# Substitutions in a minibinder against FlgN

The target is flagellar protein FlgN from Planococcaceae.

Target sequence: MSEQGTTMLHYMSELLDVAQKKQQAIVNREVTELDLLNKQEITLLKQLSQFERQSLTEVSEDVGSELVRYQLALREQLKVNEELLRDALQFTQHMLSQLTEQNDSPGYQPRQAQVQSRPMAFDHKA

Starting binder sequence: NALVYLDENGELTEEGAREYIRDVMILEALERGNYREAARLAAGDEDADEEELDEAAEHFARLWEYLRSLRARQ

Predicted starting complex, target first:
């Protein structure tokens, strides 16, 4: 097994590990950790894009099979993370929407229009 | 700090959403064979010139096409 093939496996393994930790950060709503892991993940992807190596043609069948396995596992992990992130963001949007509705006063809002002009209230005057 | 990408109305900005799913965007570009786009996404906000993007795209292409050929042999 060439040293370069082992290095590629290391990058792929690290990438999968970071993506798995990113899942936990999303689930636990650890925003600072999520941001750090996201930067680490992109850095690893960038390193793969800069990995200048002809060794892929020298890679053994075992290393090649491991690379494919990591690539497929990464694909699955990133799809899981995307769905989890989307759900977390939708929850945040819902919470912020409820706070905005609680600030609305029925006695302040005219029947035909919002008379305040600054935000979106302008639109219903038409 | 994910909330830092919210606008003054508390809505997720397009930039914030794009930042946290950039890994998926890179993967999807690679799967479509759009290796230059994958390289651009991986560079992010860095000011990479066209030659650097071409080299990164070629490295991505060599890696991803090799992986495709391995999968096809299964």
């Amino acid at each position: 097994m060439s040293e370069q093939g082992t290095t590629m496996l290391h990058y792929m393994s690290e990438l999968l590990d970071v993506a798995q930790k990113k899942q936990q950060a999303i689930v636990n709503r650890e925003v600072t950790e999520l941001d750090l892991l996201n930067k680490q993940e992109i850095t690893l992807l960038k390193q793969l894009s800069q990995f200048e190596r002809q060794s892929l043609t020298e890679v053994s069948e075992d290393v090649g099979s491991e690379l494919v396995r990591y690539q497929l596992a990464l694909r699955e992990q990133l799809k899981v993370n995307e769905e989890l992130l989307r759900d977390a963001l939708q929850f945040t949007q819902h919470m912020l929407s409820q706070l905005t509705e609680q600030n609305d006063s029925p006695g302040y809002q005219p029947r035909q229009a919002q008379v305040q002009s600054r935000p979106m209230a302008f639109d219903h005057k038409a | 700090n994910a909330l830092v990408y919210l606008d003054e109305n508390g809505e997720l900005t397009e930039e914030g959403a794009r930042e946290y799913i950039r890994d998926v965007m890179i993967l999807e570009a690679l799967e479509r064979g759009n290796y230059r786009e994958a390289a651009r996404l991986a560079a992010g906000d860095e000011d990479a010139d066209e030659e650097e993007l071409d080299e990164a795209a070629e490295h991505f292409a060599r890696l991803w096409e090799y992986l495709r050929s391995l999968r096809a042999r299964q």

All structures and effects on binding described here are computed predictions, not laboratory measurements.

## F60L/Y66L

What happens when F60L/Y66L replaces two aromatic residues in the binder's third helix?

The pair is expected to hurt greatly, so the starting design remains the parent, the best design so far. Binder F60 rests against target L48 and S49, and binder Y66 against target L56. The smaller leucines may not reach as well, but the candidate has no reliable placement to confirm this.

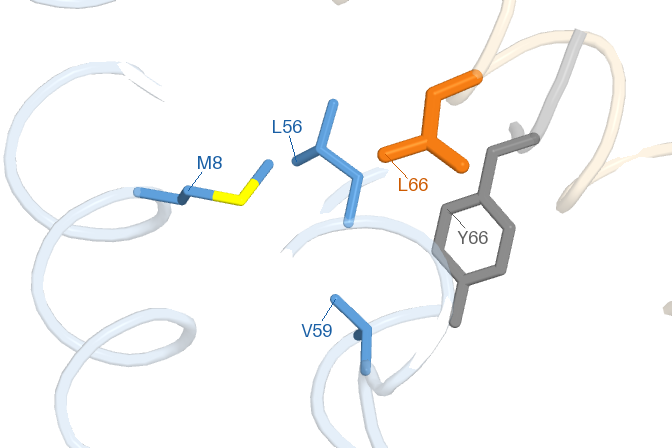
Y66L near target M8, L56 and V59, with the old side chain gray, the new one orange and target residues blue. The close-ups each come from a single predicted structure, whose polar contacts are dashed; the text follows the consensus of the predictions, so the two can differ.

## D23N/H59R/Y66M

How does D23N/H59R/Y66M fare?

It is expected to hurt badly and is dropped. Binder D23 forms a salt bridge with target K22, which neutral asparagine cannot preserve. Binder H59 hydrogen-bonds to the backbone of target S49, while binder Y66 covers target L56. With the new binding mode uncertain, any of these changes could be responsible.

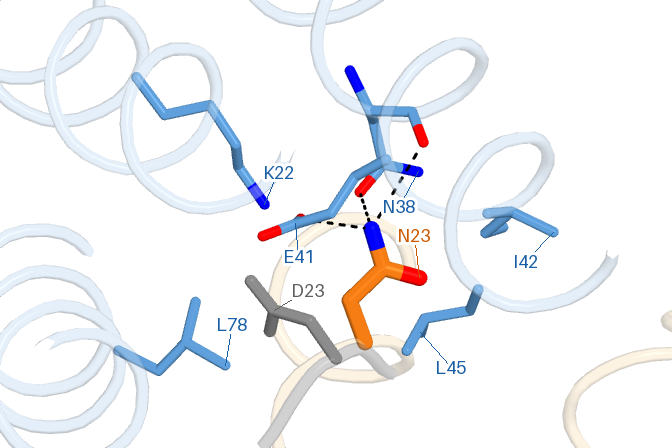
D23N among target K22, E41 and L78.

## V24L/L70T

What does V24L/L70T do?

This candidate is expected to hurt, and the parent stays. Binder V24, in the first helix, meets target L78 and E82, and binder L70, in the third, lies over target G64. Short, polar threonine may cover that glycine poorly, though no dependable complex is available to separate the two effects.

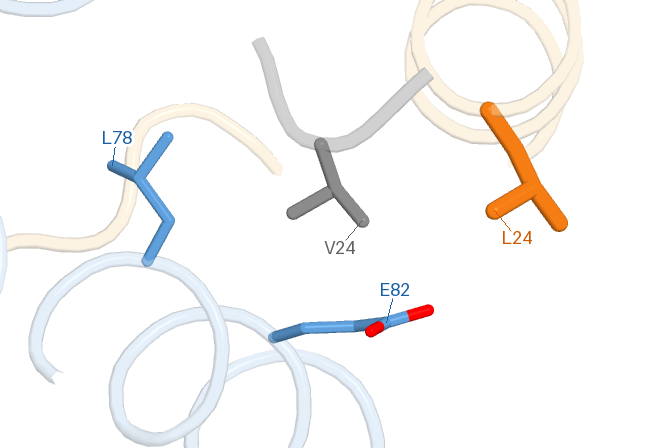
V24L overlaid on the parent's pose beside target L78 and E82.

## Y5F/E11N

Does Y5F/E11N, in the binder's opening loop, make a difference?

Yes, it is expected to help and becomes the parent. Neither original residue keeps a consistent contact with the target. Now binder F5 grazes target D35, and binder N11 sits against target T92. A shorter, uncharged side chain at position 11 may let the loop settle closer, but neither substitution is tested alone.

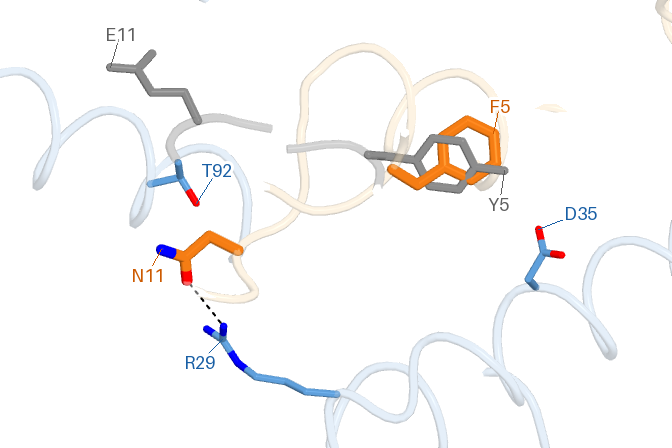
Y5F/E11N near target R29, D35 and T92, with the old binder overlaid on the new pose.

## E31N/L63F

What follows from E31N/L63F?

The combination is expected to hurt severely and is set aside. Binder E31 lies just within reach of target R75, and binder L63 nestles against target M8 and L48. Removing a negative charge near arginine may cost an attraction, although the candidate cannot be placed well enough to tell.

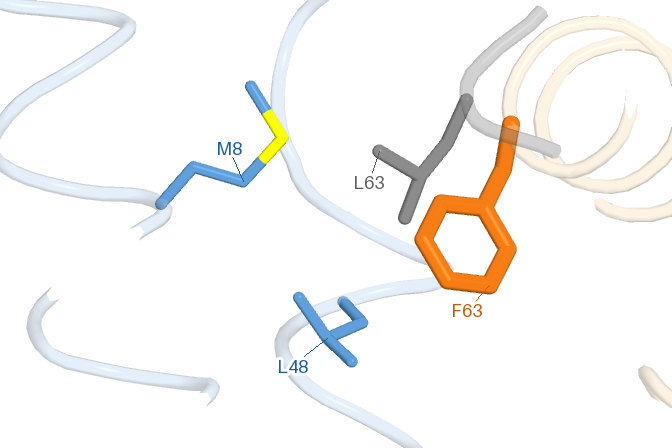
L63F overlaid on the parent's pose beside target M8 and L48.

## N11L/A17L/I21Y

How does the binder respond to N11L/A17L/I21Y?

These substitutions are expected to hurt, leaving the parent in place. Binder position 11 trades its packing with target T92 for faint contacts, while binder L17 reaches target L85 as well as L89. Binder I21 fits against target E82 and L85, whereas tyrosine only skims L85 and R86. The binder shifts, perhaps to accommodate the extra bulk, and its E19 loses a hydrogen bond to target N38.

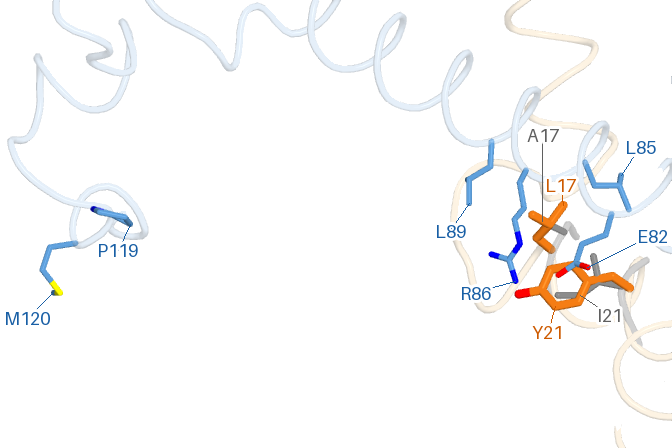
A17L/I21Y near target E82, L85, R86 and L89.

## R22M/E31S

What is the effect of R22M/E31S, which removes two charges from the first helix?

It is expected to hurt greatly and is not kept. Binder R22 leans on target I42, and binder E31 brushes target R75. No trustworthy complex emerges, but another setback involving E31 suggests that its charge matters.

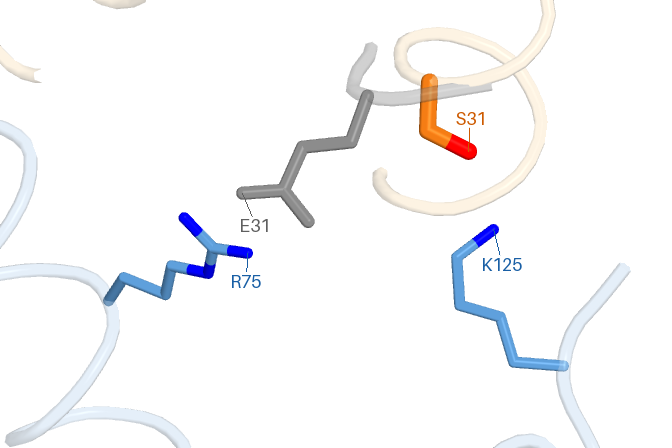
E31S overlaid on the parent's pose near target R75 and K125.

## E31R/A42Q

Where does E31R/A42Q lead?

Expected to hurt badly, it too is discarded. Arginine at binder position 31 could repel target R75. In the second helix, glutamine may crowd target I42 and K46, which binder A42 only grazes. Both explanations are inferences from the parent, since the candidate's position is unresolved.

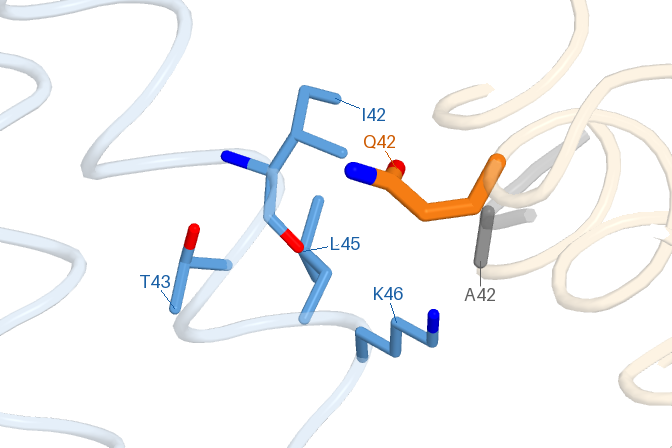
A42Q overlaid on the parent's pose near target I42 and K46.

## I21S/L63F

What comes of I21S/L63F?

This pair is expected to help and is carried forward. Binder F63 retains leucine's contacts with target M8 and L48 and adds M12 and F51, suggesting that the ring fills this hydrophobic patch more fully. Binder S21 largely withdraws from target E82 and L85. The credit cannot be divided, but E31N now looks the likelier problem in E31N/L63F.

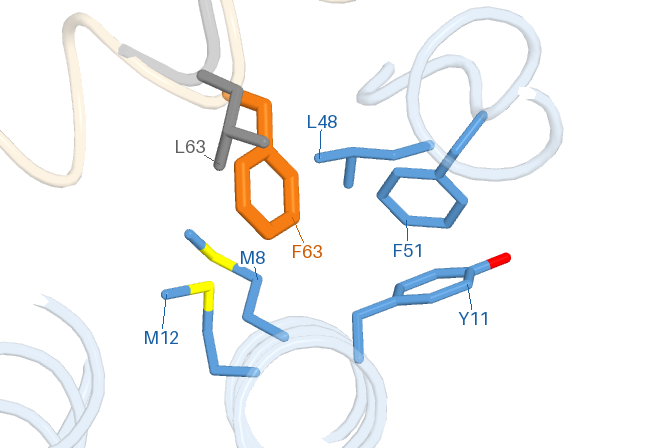
L63F among target M8, M12, L48 and F51.

## Y20G/V24K/F63W

How does Y20G/V24K/F63W compare with the new parent?

It is expected to hurt severely and is rejected. Binder Y20 contacts target L34, N38 and L85, and binder V24 meets target L78 and E82. Neither replacement holds a lasting contact, and the binder moves. Binder W63 keeps target M12 and L48 but loses M8 and F51. Lost nonpolar packing is a plausible cause, and glycine may also loosen the helix.

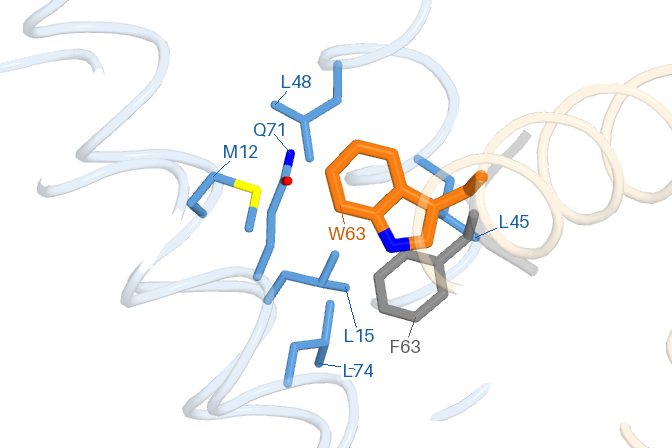
F63W near target M12 and L48, with the old binder overlaid on the new pose.

## N11Q/A56L

What changes with the longer side chains of N11Q/A56L?

Predicted binding is about the same, so the parent is retained. Binder Q11 hydrogen-bonds to target R29 and lies against F91 and T92, while binder L56 reaches target K46. However, binder H59 loses its hydrogen bond to target S49, and binder F60 leaves target L48. The gains and losses may cancel.

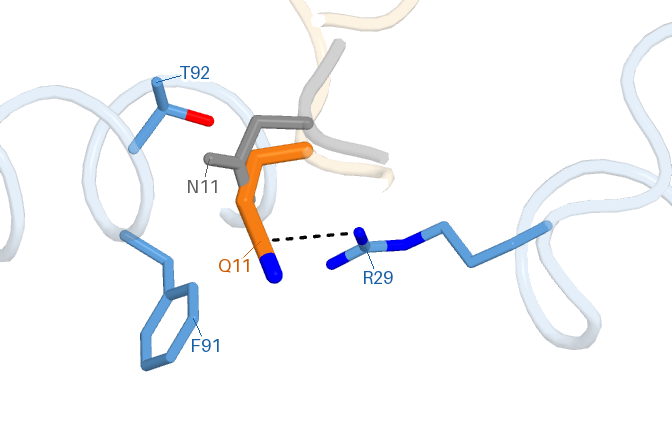
N11Q beside target R29, F91 and T92.

## F5Y/Y20F/V24L

Do the conservative substitutions F5Y/Y20F/V24L matter?

Together they are expected to help, giving a new parent. Binder F20 keeps the backbone hydrogen bond to target K22 and adds contacts with target V31 and D35. Binder L24 spans target K79 as well as L78 and E82, while the binder's restored Y5 still only brushes target D35. Fuller packing along the first helix may outweigh a lost salt bridge between binder E46 and target K46. The result also casts suspicion on L70T in V24L/L70T.

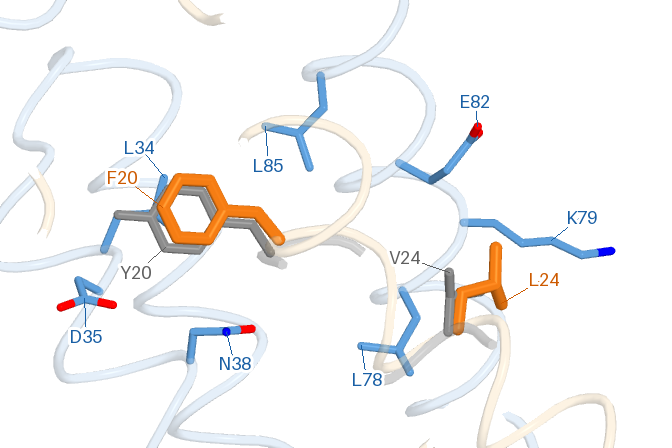
Y20F/V24L among target L34, D35, N38, L78, K79, E82 and L85.

## T13M/A17S/F20E

What about T13M/A17S/F20E?

This set is expected to hurt greatly and goes no further. Binder T13 and A17 border target L89, and binder F20 lies against target V31, L34 and L85. Putting charged glutamate among those nonpolar groups is probably costly, although there is no credible bound structure to inspect.

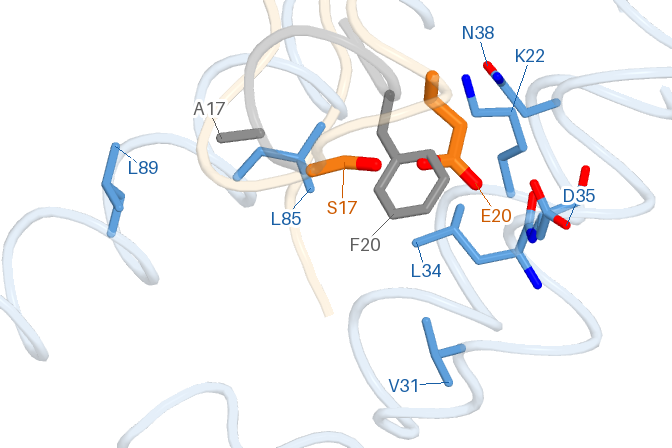
A17S/F20E overlaid on the parent's pose near target V31, L34, L85 and L89.

## I26V/L27M

How does the first helix take I26V/L27M?

Although both residues stay hydrophobic, the change is expected to hurt badly, and the parent stands. Binder V26 scarcely reaches target L45, where isoleucine makes firm contact. Binder M27 keeps target L74 and L78 but loses R75, and binder E31 loses a hydrogen bond to target Q71. Shape seems important here, though these modest differences do not fully explain so large an effect.

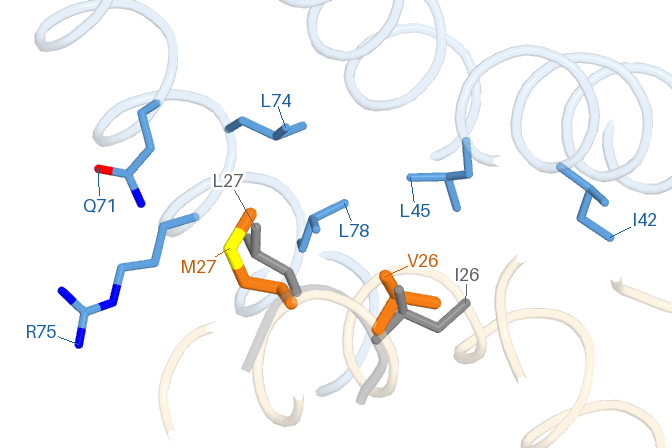
I26V/L27M near target L45, L74, R75 and L78.

## F20Y/F63Y

What if F20Y/F63Y adds a hydroxyl to each ring?

That is expected to hurt severely, so both phenylalanines stay. The candidate has no convincing placement. Because earlier parents tolerate tyrosine at position 20, the likelier culprit is binder Y63, whose hydroxyl could lack a partner among target M8, M12, L48 and L67.

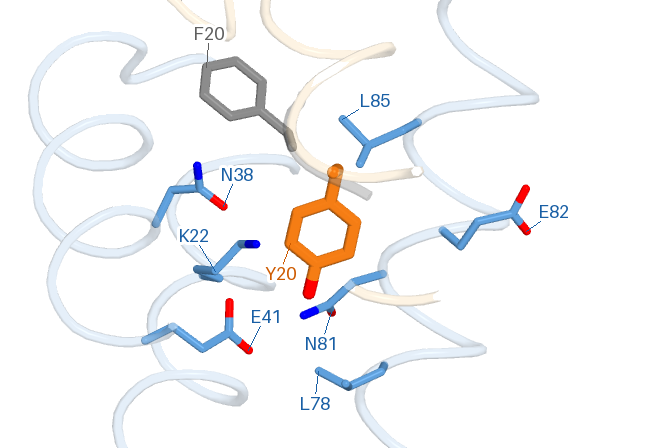
F20Y overlaid on the parent's pose near target K22, N38 and L85.

## G10W/A42Y

What results from the large rings of G10W/A42Y?

They are expected to hurt greatly and are not adopted. Binder W10 reaches target R29 where glycine has no regular contact, and binder Y42 presses on target I42 and K46 where alanine only skims them. Yet the binder shifts, and its F20 loses target V31. The rings may displace it, or the loop may need glycine's flexibility.

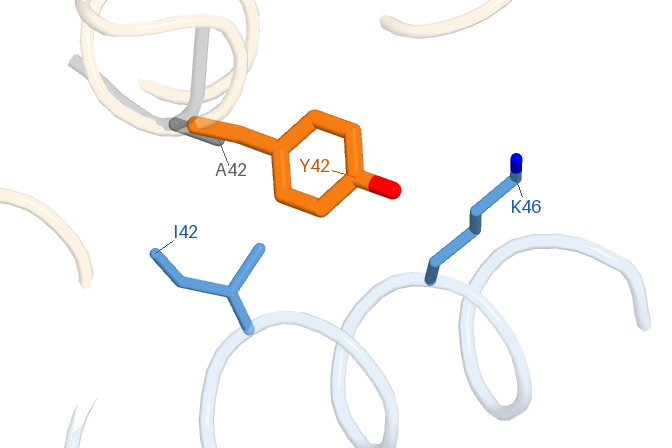
A42Y beside target I42 and K46.

## The final design and what FlgN wants

The best design is the F5Y/Y20F/V24L candidate. Relative to the start it carries E11N/Y20F/I21S/V24L/L63F, a combination expected to help greatly.

Final binder sequence: NALVYLDENGNLTEEGAREFSRDLMILEALERGNYREAARLAAGDEDADEEELDEAAEHFARFWEYLRSLRARQ

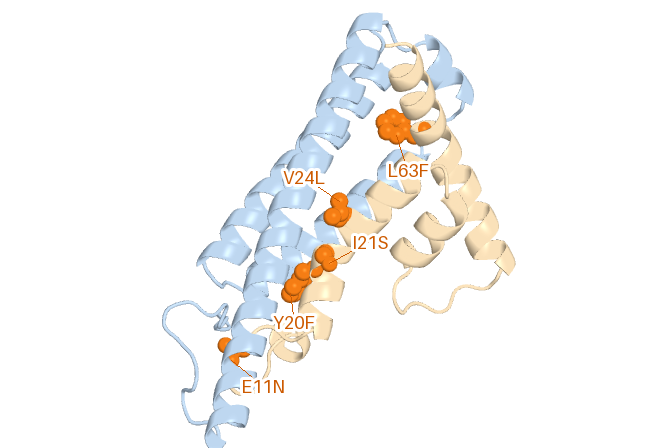
The final complex, with the target pale blue, the binder pale orange and side chains that differ from the start as orange spheres.

The predictions favor an interface carried by the binder's first and third helices, though every preference is inferred from grouped substitutions. Phenylalanine suits binder position 20, against target V31, L34 and L85, and binder position 63, against target M8, M12 and L48. Between these patches, the binder's branched hydrophobic L24, I26 and L27 cover target L45, L74 and L78. The binder's aromatic F60 and Y66 and aliphatic L70 appear worth keeping.

Among polar residues, the predictions favor acids at binder positions 23 and 31, facing target K22 and R75, and a neutral amide at binder position 11, near target T92. Small serine is accepted at binder position 21. They disfavor binders with glycine or glutamate at 20, lysine at 24, tyrosine or tryptophan at 63, no acid at 31, or added bulk at 10, 21 and 42, even when that bulk makes new contacts.